The target is an integrative and conjugative element protein of the TIGR02256 family, from Bacillota, possibly a single domain of it.

Target sequence: MDYYCENLMIFSIDEIVYQKWTSYIHNYNFEIESGGIIVGKLNPAEKQVIATDITEPQKEDKCTNNAYKRAECGHQEIMDNLWKESGFVKTYIGEWHTHNQRMPHPSWIDRRNWLQISKRKQNSEWLLFVIVGTEQIGVWSVLDGKIVKMEAHDM

The starting design, an 88-residue minibinder: SEALAAADRMPIPPRHREFLRRLFRRLDERGFRVTAAEAYGLYAVLLDVIEIYPEPSEEVIESTAEDVRKHYPEMKKHPDFQAAARAQ

Backbone model:
């Protein structure tokens, strides 16, 4: 599943990741928010980022009816293992969480957090932010300090 | 309302004004009162969502209104909100 931003970049979502998010749409009780990090590979030659793995809530995460707050514990360990097992090519490429909305939109808090994350230069220059709603997913990135909604390719 | 009158007076692009008018009408319908000064503050902190959605659906407007209702105290503390509200 591919998402585009006006010839600037392509976010490709591997089938296994997309199936996990669609499983949330069909099976999850959205009364409590869920989330995690997105792990993937960069293909700079094609201006492409590929989501290959996600994490899900860990023991120290806080999941409530109106927020998901990720702790580093658990997620960092999974990220480190994926990095090593992939031969040092899989990296943190973003974050995801759920909203109890049919068509998900980022809150003001989400937008502030995404802008702060995008200013951390130790990670990928291209970041993927996903919100899973009750009927659809939404995909965003931050380009030149501005949040941009990514569009699905084949609709 | 004071917020709608403020939106009409702001020296902002017509598209941004229309977003604010739709937003403030939704807030008025829900009994959420916004002063003229606060309308300038809200514009400053909501400029990002206005730019994310150049042709916003009614769902985007409704979601933004709920966002304002939920997070208004934090929005009012933001430096950009305070500067814009004070400068008008």
């Amino acid at each position: 599943m591919d998402y585009y931003c006006e010839n600037l970049m392509i976010f490709s979502i591997d089938e296994i990741v997309y199936q996990k998010w669609t499983s949330y749409i069909h099976n999850y009780n959205f009364e409590i928010e869920s989330g995690g990090i997105i792990v993937g590979k960069l293909n700079p030659a094609e201006k492409q980022v590929i989501a290959t793995d996600i994490t899900e809530p860990q023991k120290e995460d806080k999941c409530t009816n109106n927020a998901y707050k990720r702790a580093e514990c658990g997620h960092q360990e999974i990220m480190d293992n994926l990095w090593k097992e992939s031969g040092f090519v899989k990296t943190y490429i973003g974050e995801w969480h759920t909203h109890n909305q049919r068509m998900p939109h980022p809150s003001w808090i989400d937008r502030r957090n995404w802008l702060q994350i995008s200013k951390r230069k130790q990670n990928s220059e291209w970041l993927l932010f996903v919100i899973v709603g009750t009927e659809q997913i939404g995909v965003w990135s931050v380009l030149d300090g501005k949040i941009v909604k990514m569009e699905a390719h084949d609709m | 309302s004071e917020a709608l009158a403020a939106a009409d007076r702001m020296p902002i692009p017509p598209r941004h004004r229309e977003f604010l008018r739709r937003l403030f009408r939704r807030l008025d319908e829900r009994g959420f009162r916004v002063t003229a000064a606060e309308a300038y503050g809200l514009y400053a902190v909501l400029l990002d969502v206005i730019e994310i959605y150049p042709e916003p659906s009614e769902e985007v407007i409704e979601s933004t209104a709920e966002d304002v209702r939920k997070h208004y105290p934090e929005m009012k503390k933001h430096p950009d909100f305070q500067a814009a509200a004070r400068a008008q």

The site spans a target loop from Gln101 to Ser107, the helix that follows with Trp108, Ile109 and Arg111, and a strand bearing Ile147 and Lys149. The structures here are computed rather than measured, so every effect on binding is a prediction. Swaps are always in the binder, and each candidate is built on and compared with the current lead, the best design so far.

Problem: The binder's Ile52, in helix 3, rests against the target's Ile147. Its Glu59, in helix 4, forms a salt bridge with Arg102 and touches Met103. If only improvements are worth keeping, does Ile52 to Val with Glu59 to Lys qualify?

Solution: It doesn't; predicted binding drops sharply, and no reliable complex emerges. Valine may leave a hydrophobic gap, and lysine may repel Arg102, but the two effects cannot be separated.

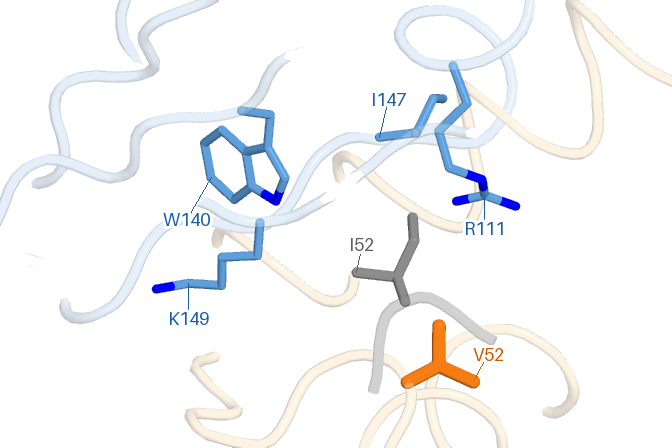
Ile52 to Val, laid onto the earlier pose near Trp140 and Ile147, with the old side chain gray, the new one orange and target residues blue. Each close-up shows one of several predicted models, with close polar atoms joined by dashes; some don't hold up in repeat predictions, and the text doesn't count them.

Problem: Consider Glu59 to Asp alone, shortening the side chain that meets the target's Arg102 and Met103. Is this candidate predicted to bind less well than the current lead?

Solution: No, better binding is predicted, and this becomes the current lead. Asp59 only grazes the target's Met103 and His105 in this model, so the contacts do not explain the gain. A less flexible acid may suit this loop.

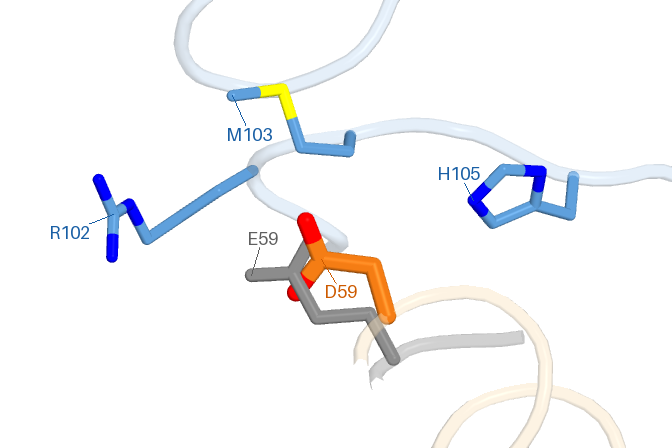
Glu59 to Asp, with the target's Arg102, Met103 and His105.

Problem: In helix 4, Val60 and Ser63 both lie against the target's His105, and Ser63 hydrogen-bonds to Gln101. What does Val60 to Asn with Ser63 to Leu do to predicted binding?

Solution: It severely impairs predicted binding, leaving the binder without a dependable placement. Leucine may crowd His105, or polar asparagine may replace valine's nonpolar surface poorly.

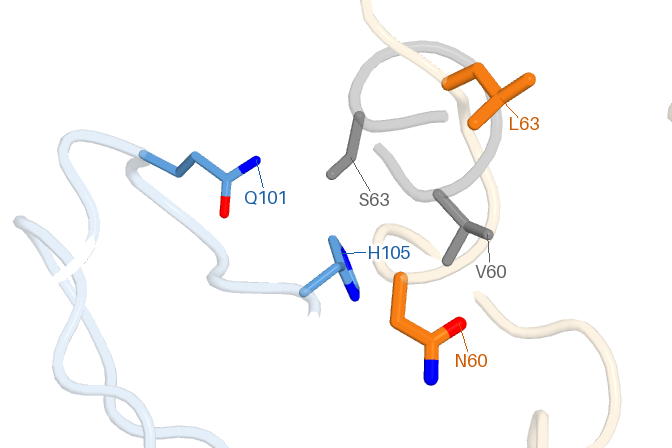
Ser63 to Leu and Val60 to Asn, laid onto the earlier pose beside the target's Gln101 and His105.

Problem: Asp48, in helix 3, sits against the target's Arg111 and forms a salt bridge with it. Should Asp48 to Asn be considered a predicted gain-of-binding swap?

Solution: No, it is predicted to lose heavily, and the binding arrangement becomes uncertain. Asparagine keeps nearly the same shape but lacks the charge, which suggests that the salt bridge itself matters.

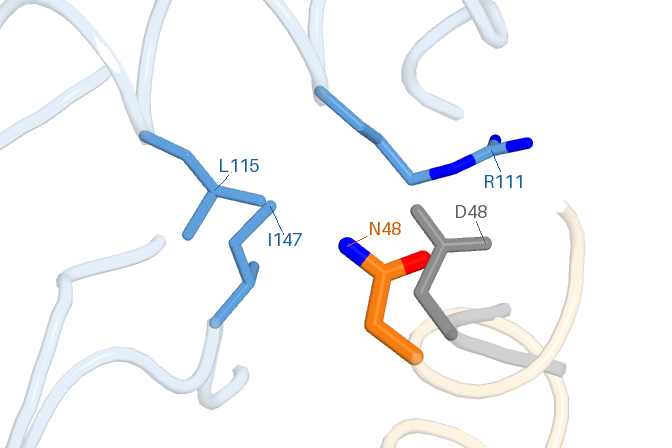
Asp48 to Asn, with the target's Arg111, Leu115 and Ile147.

Problem: His78, in the loop after helix 4, leans on the target's Trp108. What happens to modelled binding when the binder carries His78 to Asp?

Solution: Predicted binding improves, and Asp78 joins Asp59 in the current lead. The new side chain only brushes Trp108. Its negative charge may complement the target's nearby Arg112, although no salt bridge is seen.

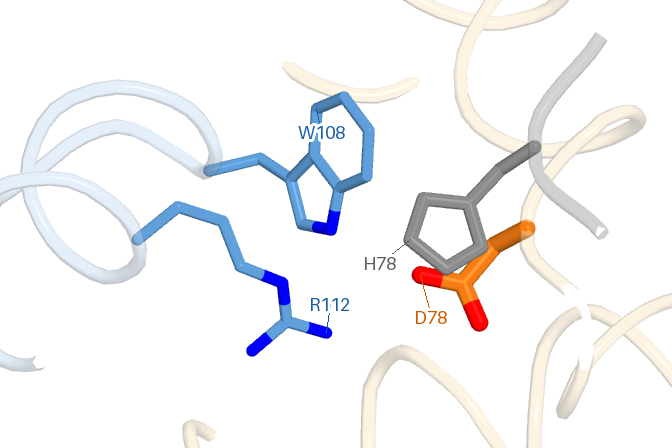
His78 to Asp, with the target's Trp108 and Arg112.

Problem: Asp67, in helix 4, touches the target's Ser107 and Trp108, hydrogen-bonds to the Trp108 backbone and forms a salt bridge with Arg111. Does Asp67 to Tyr tighten or loosen the modelled complex?

Solution: It loosens the modelled complex greatly, and no convincing fit is found. A small acid can accept a backbone hydrogen bond while pairing with arginine; a bulky, neutral ring probably cannot fill that role.

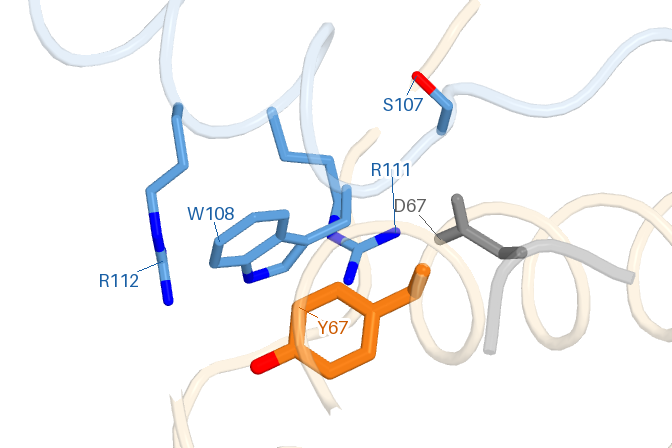
Asp67 to Tyr, laid onto the earlier pose near the target's Ser107, Trp108 and Arg111.

Problem: Asp48 pairs with the target's Arg111, while Glu74, in helix 4, lies along Trp108. Does Asp48 to Lys with Glu74 to Gln qualify as an improvement?

Solution: It doesn't; expected binding falls steeply, with no trustworthy complex. Lysine brings a positive charge toward Arg111. Since merely neutralizing Asp48 is already costly, that swap is the likelier cause, and the effect of Gln74 remains unknown.

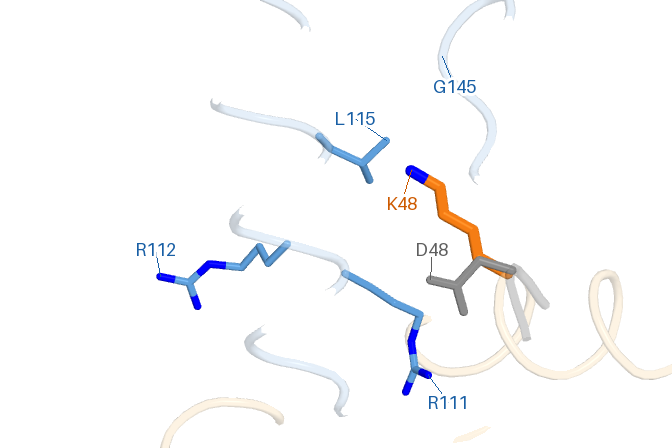
Asp48 to Lys, with the target's Arg111, Arg112 and Leu115.

Problem: Ile52 contacts the target's Ile147, and His71, in helix 4, contacts Trp108 and Ile109. Is weaker binding predicted for Ile52 to Glu with His71 to Asn?

Solution: Yes, much weaker binding is predicted. Glu52 trades Ile147 for a salt bridge with the target's Arg111 and a hydrogen bond to Trp140, while Asn71 keeps only Ile109. The binder's Val49 settles against Arg111, but packing is lost between Asp48 and Arg111, Asp59 and Met103, and Ser63 and His105. The new polar bonds apparently do not make up for this disturbed fit.

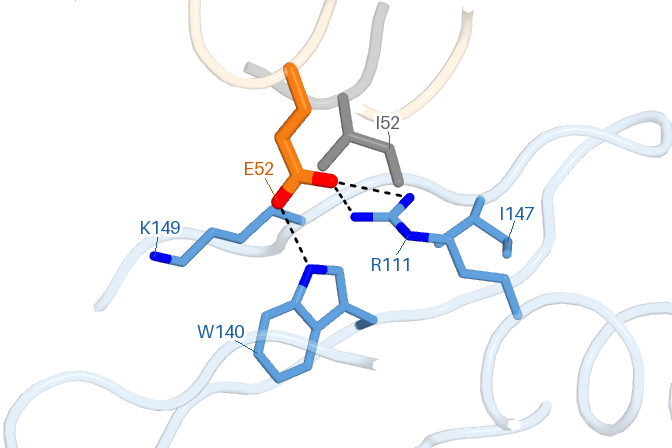
Ile52 to Glu, with the target's Arg111, Trp140 and Ile147.

Problem: Glu74 lies along the target's Trp108. What does Glu74 to Asp do to computed binding?

Solution: It leaves predicted binding about unchanged, so the current lead keeps Glu74. Aspartate still touches Trp108 and carries the same charge, suggesting that the exact length of this acid matters little.

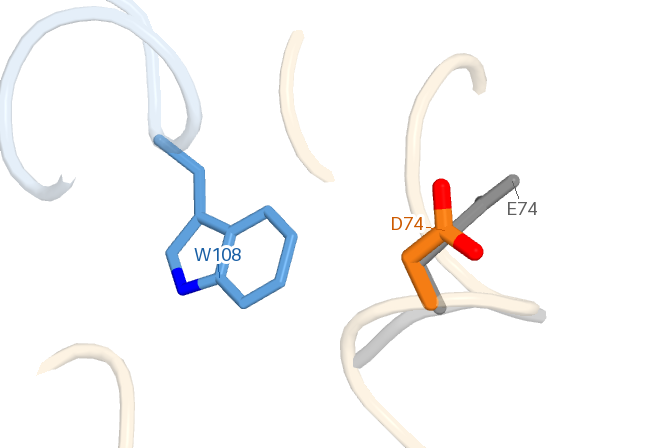
Glu74 to Asp, beside the target's Trp108.

Problem: Leu46, in helix 3, just reaches the target's Arg111, and Asp78 lightly touches Trp108. Is Leu46 to Pro with Asp78 to Leu expected to be a gain-of-binding candidate?

Solution: No, the predicted loss is large, and the binder's placement is unresolved. Proline lacks the backbone NH that a helix uses for hydrogen bonding and may distort helix 3. Removing the charge of Asp78 could also contribute.

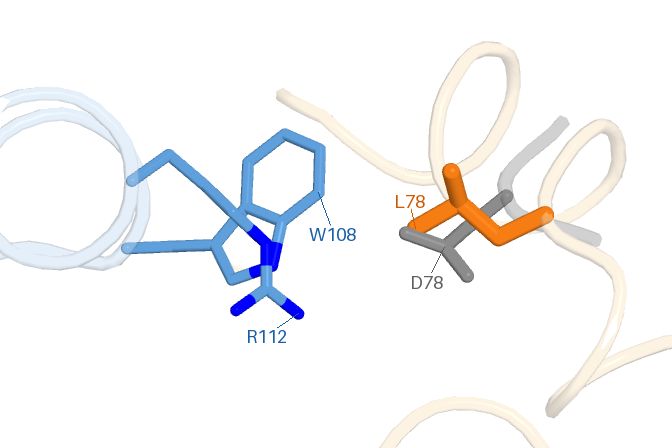
Asp78 to Leu, laid onto the earlier pose near the target's Trp108 and Arg112.

Problem: Ile52 makes a hydrophobic contact with the target's Ile147. What happens to modelled binding with Ile52 to Tyr alone?

Solution: Predicted binding deteriorates badly, and no credible complex forms. Tyrosine may be too large for this spot. The valine and glutamate candidates, though each carries a second swap, also fit the idea that isoleucine's size and nonpolar character both matter.

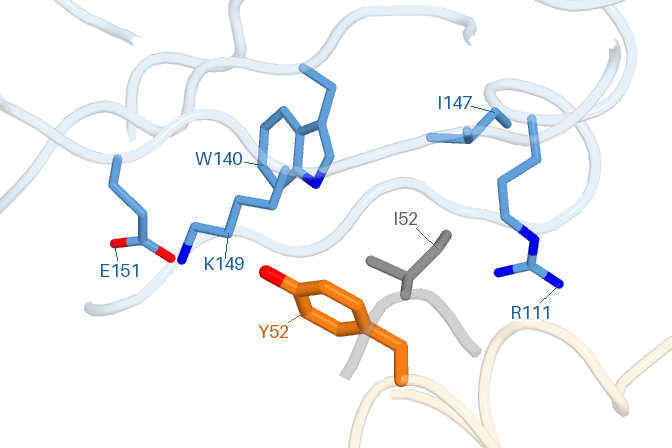
Ile52 to Tyr, with the target's Trp140, Ile147 and Lys149.

Problem: Leu46 grazes the target's Arg111. In the current lead's model, Asp59 forms a salt bridge with Arg102 and touches Met103. Does Leu46 to Lys with Asp59 to Ser tighten or loosen the computed complex?

Solution: It loosens the computed complex markedly, leaving its geometry in doubt. Serine gives up the charge facing Arg102, while lysine adds positive charge near Arg111 and may weaken the binder's own packing. Either swap could be responsible.

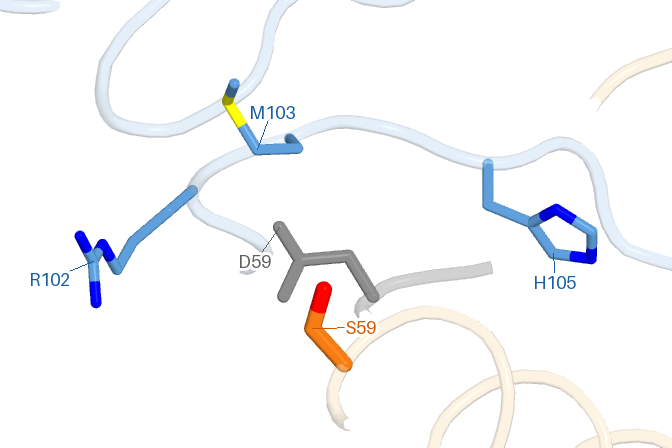
Asp59 to Ser, with the target's Arg102, Met103 and His105.

Problem: Val49, in helix 3, makes only glancing contact with the target's Arg111. Does Val49 to Pro qualify as an improvement?

Solution: It doesn't; modelled binding goes far down. Pro49 does press against Arg111, but the binder's Val60 loses its contact with the target's His105. Proline probably bends helix 3, with effects that spread across the interface.

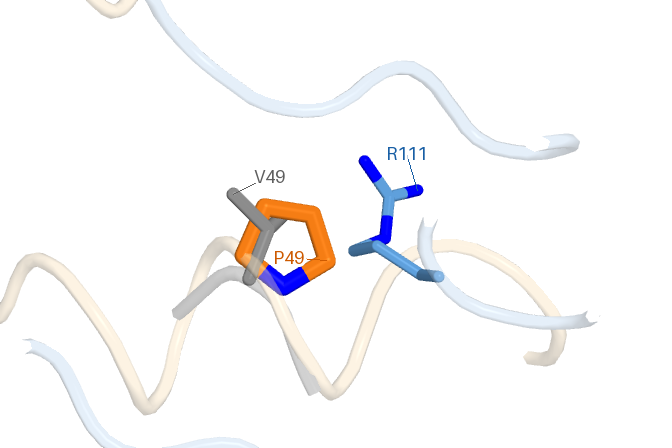
Val49 to Pro, beside the target's Arg111.

Problem: In helix 3, Val45 skims the target's Trp108 and Arg111, and Val49 skims Arg111. Is weaker binding predicted for Val45 to Leu with Val49 to Gln?

Solution: No, better binding is expected, and both swaps enter the current lead. Leu45 rests on Trp108, and its backbone hydrogen-bonds to Arg111. Gln49 lies against Arg111 and hydrogen-bonds to it too. The longer side chains seem to reach surface that the valines miss, and both favor a helix more than valine does. The credit belongs to the pair.

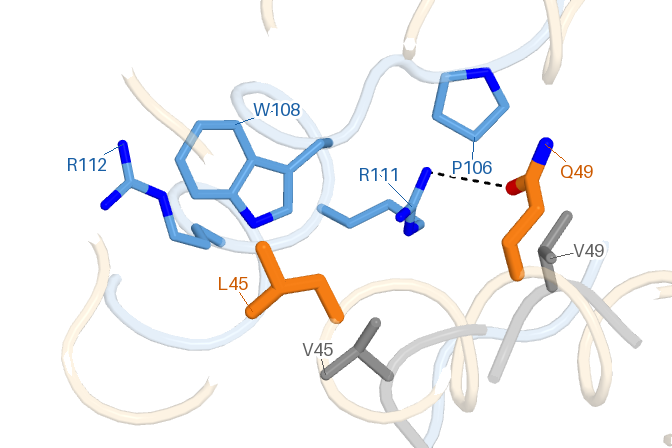
Val45 to Leu and Val49 to Gln, with the target's Trp108 and Arg111.

Problem: Ser63 hydrogen-bonds to the target's Gln101 and touches His105. What does Ser63 to Ala do to predicted binding?

Solution: Computed binding stays about level, and the current lead keeps serine. Alanine loses the hydrogen bond but still touches His105. Together with the earlier leucine candidate, this suggests that small size may matter more here than the hydroxyl.

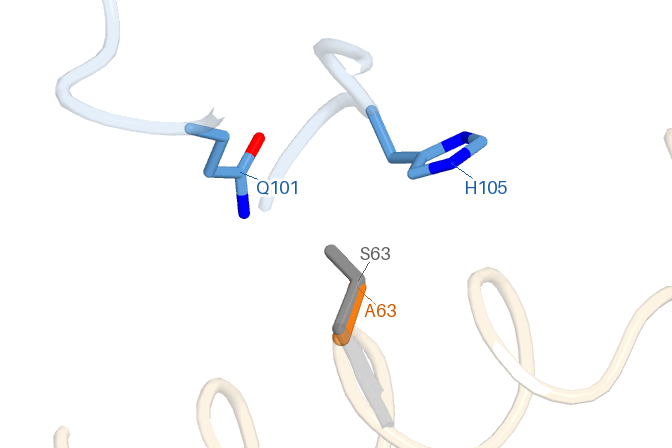
Ser63 to Ala, with the target's Gln101 and His105.

The best design overall carries Val45 to Leu, Val49 to Gln, Glu59 to Asp and His78 to Asp. It is predicted to bind far better than the starting design, and its interface is modelled with confidence.

Final sequence: SEALAAADRMPIPPRHREFLRRLFRRLDERGFRVTAAEAYGLYALLLDQIEIYPEPSEDVIESTAEDVRKHYPEMKKDPDFQAAARAQ

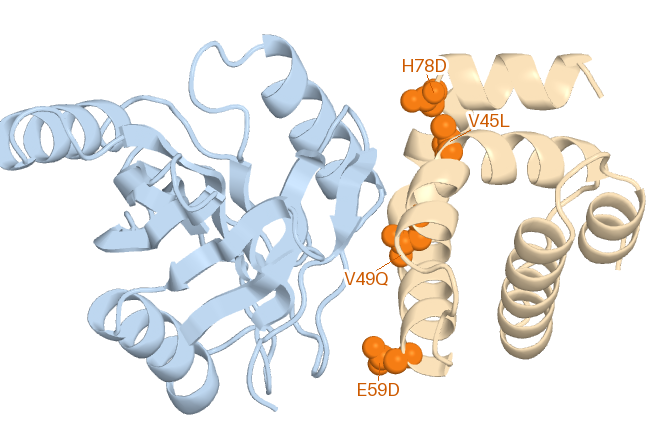
The whole final complex, with the target pale blue, the binder pale orange and side chains that differ from the start as orange spheres.

Against this target, the predictions favor a binder that surrounds Arg111 with acids and hydrogen-bond acceptors. The binder's Asp48 and Asp67 supply salt bridges, and each suffers badly from a single swap to a neutral residue. Gln49 and the backbone of Leu45 add hydrogen bonds. The target's Trp108 is covered by the binder's Leu45, Asp67, His71, Glu74, Met75 and Asp78; aspartate is favored over histidine at 78, and either acid serves at 74.

Along the target's loop, the models prefer a short acid at binder position 59, which in the final complex touches Met103 and hydrogen-bonds to His105. The binder's Tyr53, Val60 and a small residue at 63 also meet His105, though Tyr53 is untested. Facing the target's Ile147, a medium-sized hydrophobic side chain, Ile52, fares best.

The predictions argue against proline in helix 3, aromatic bulk at 52 or 67 and loss of the acid at 48. Less certainly, because those swaps come in pairs, they disfavor lysine near the target's arginines and polar bonds gained at the expense of existing packing.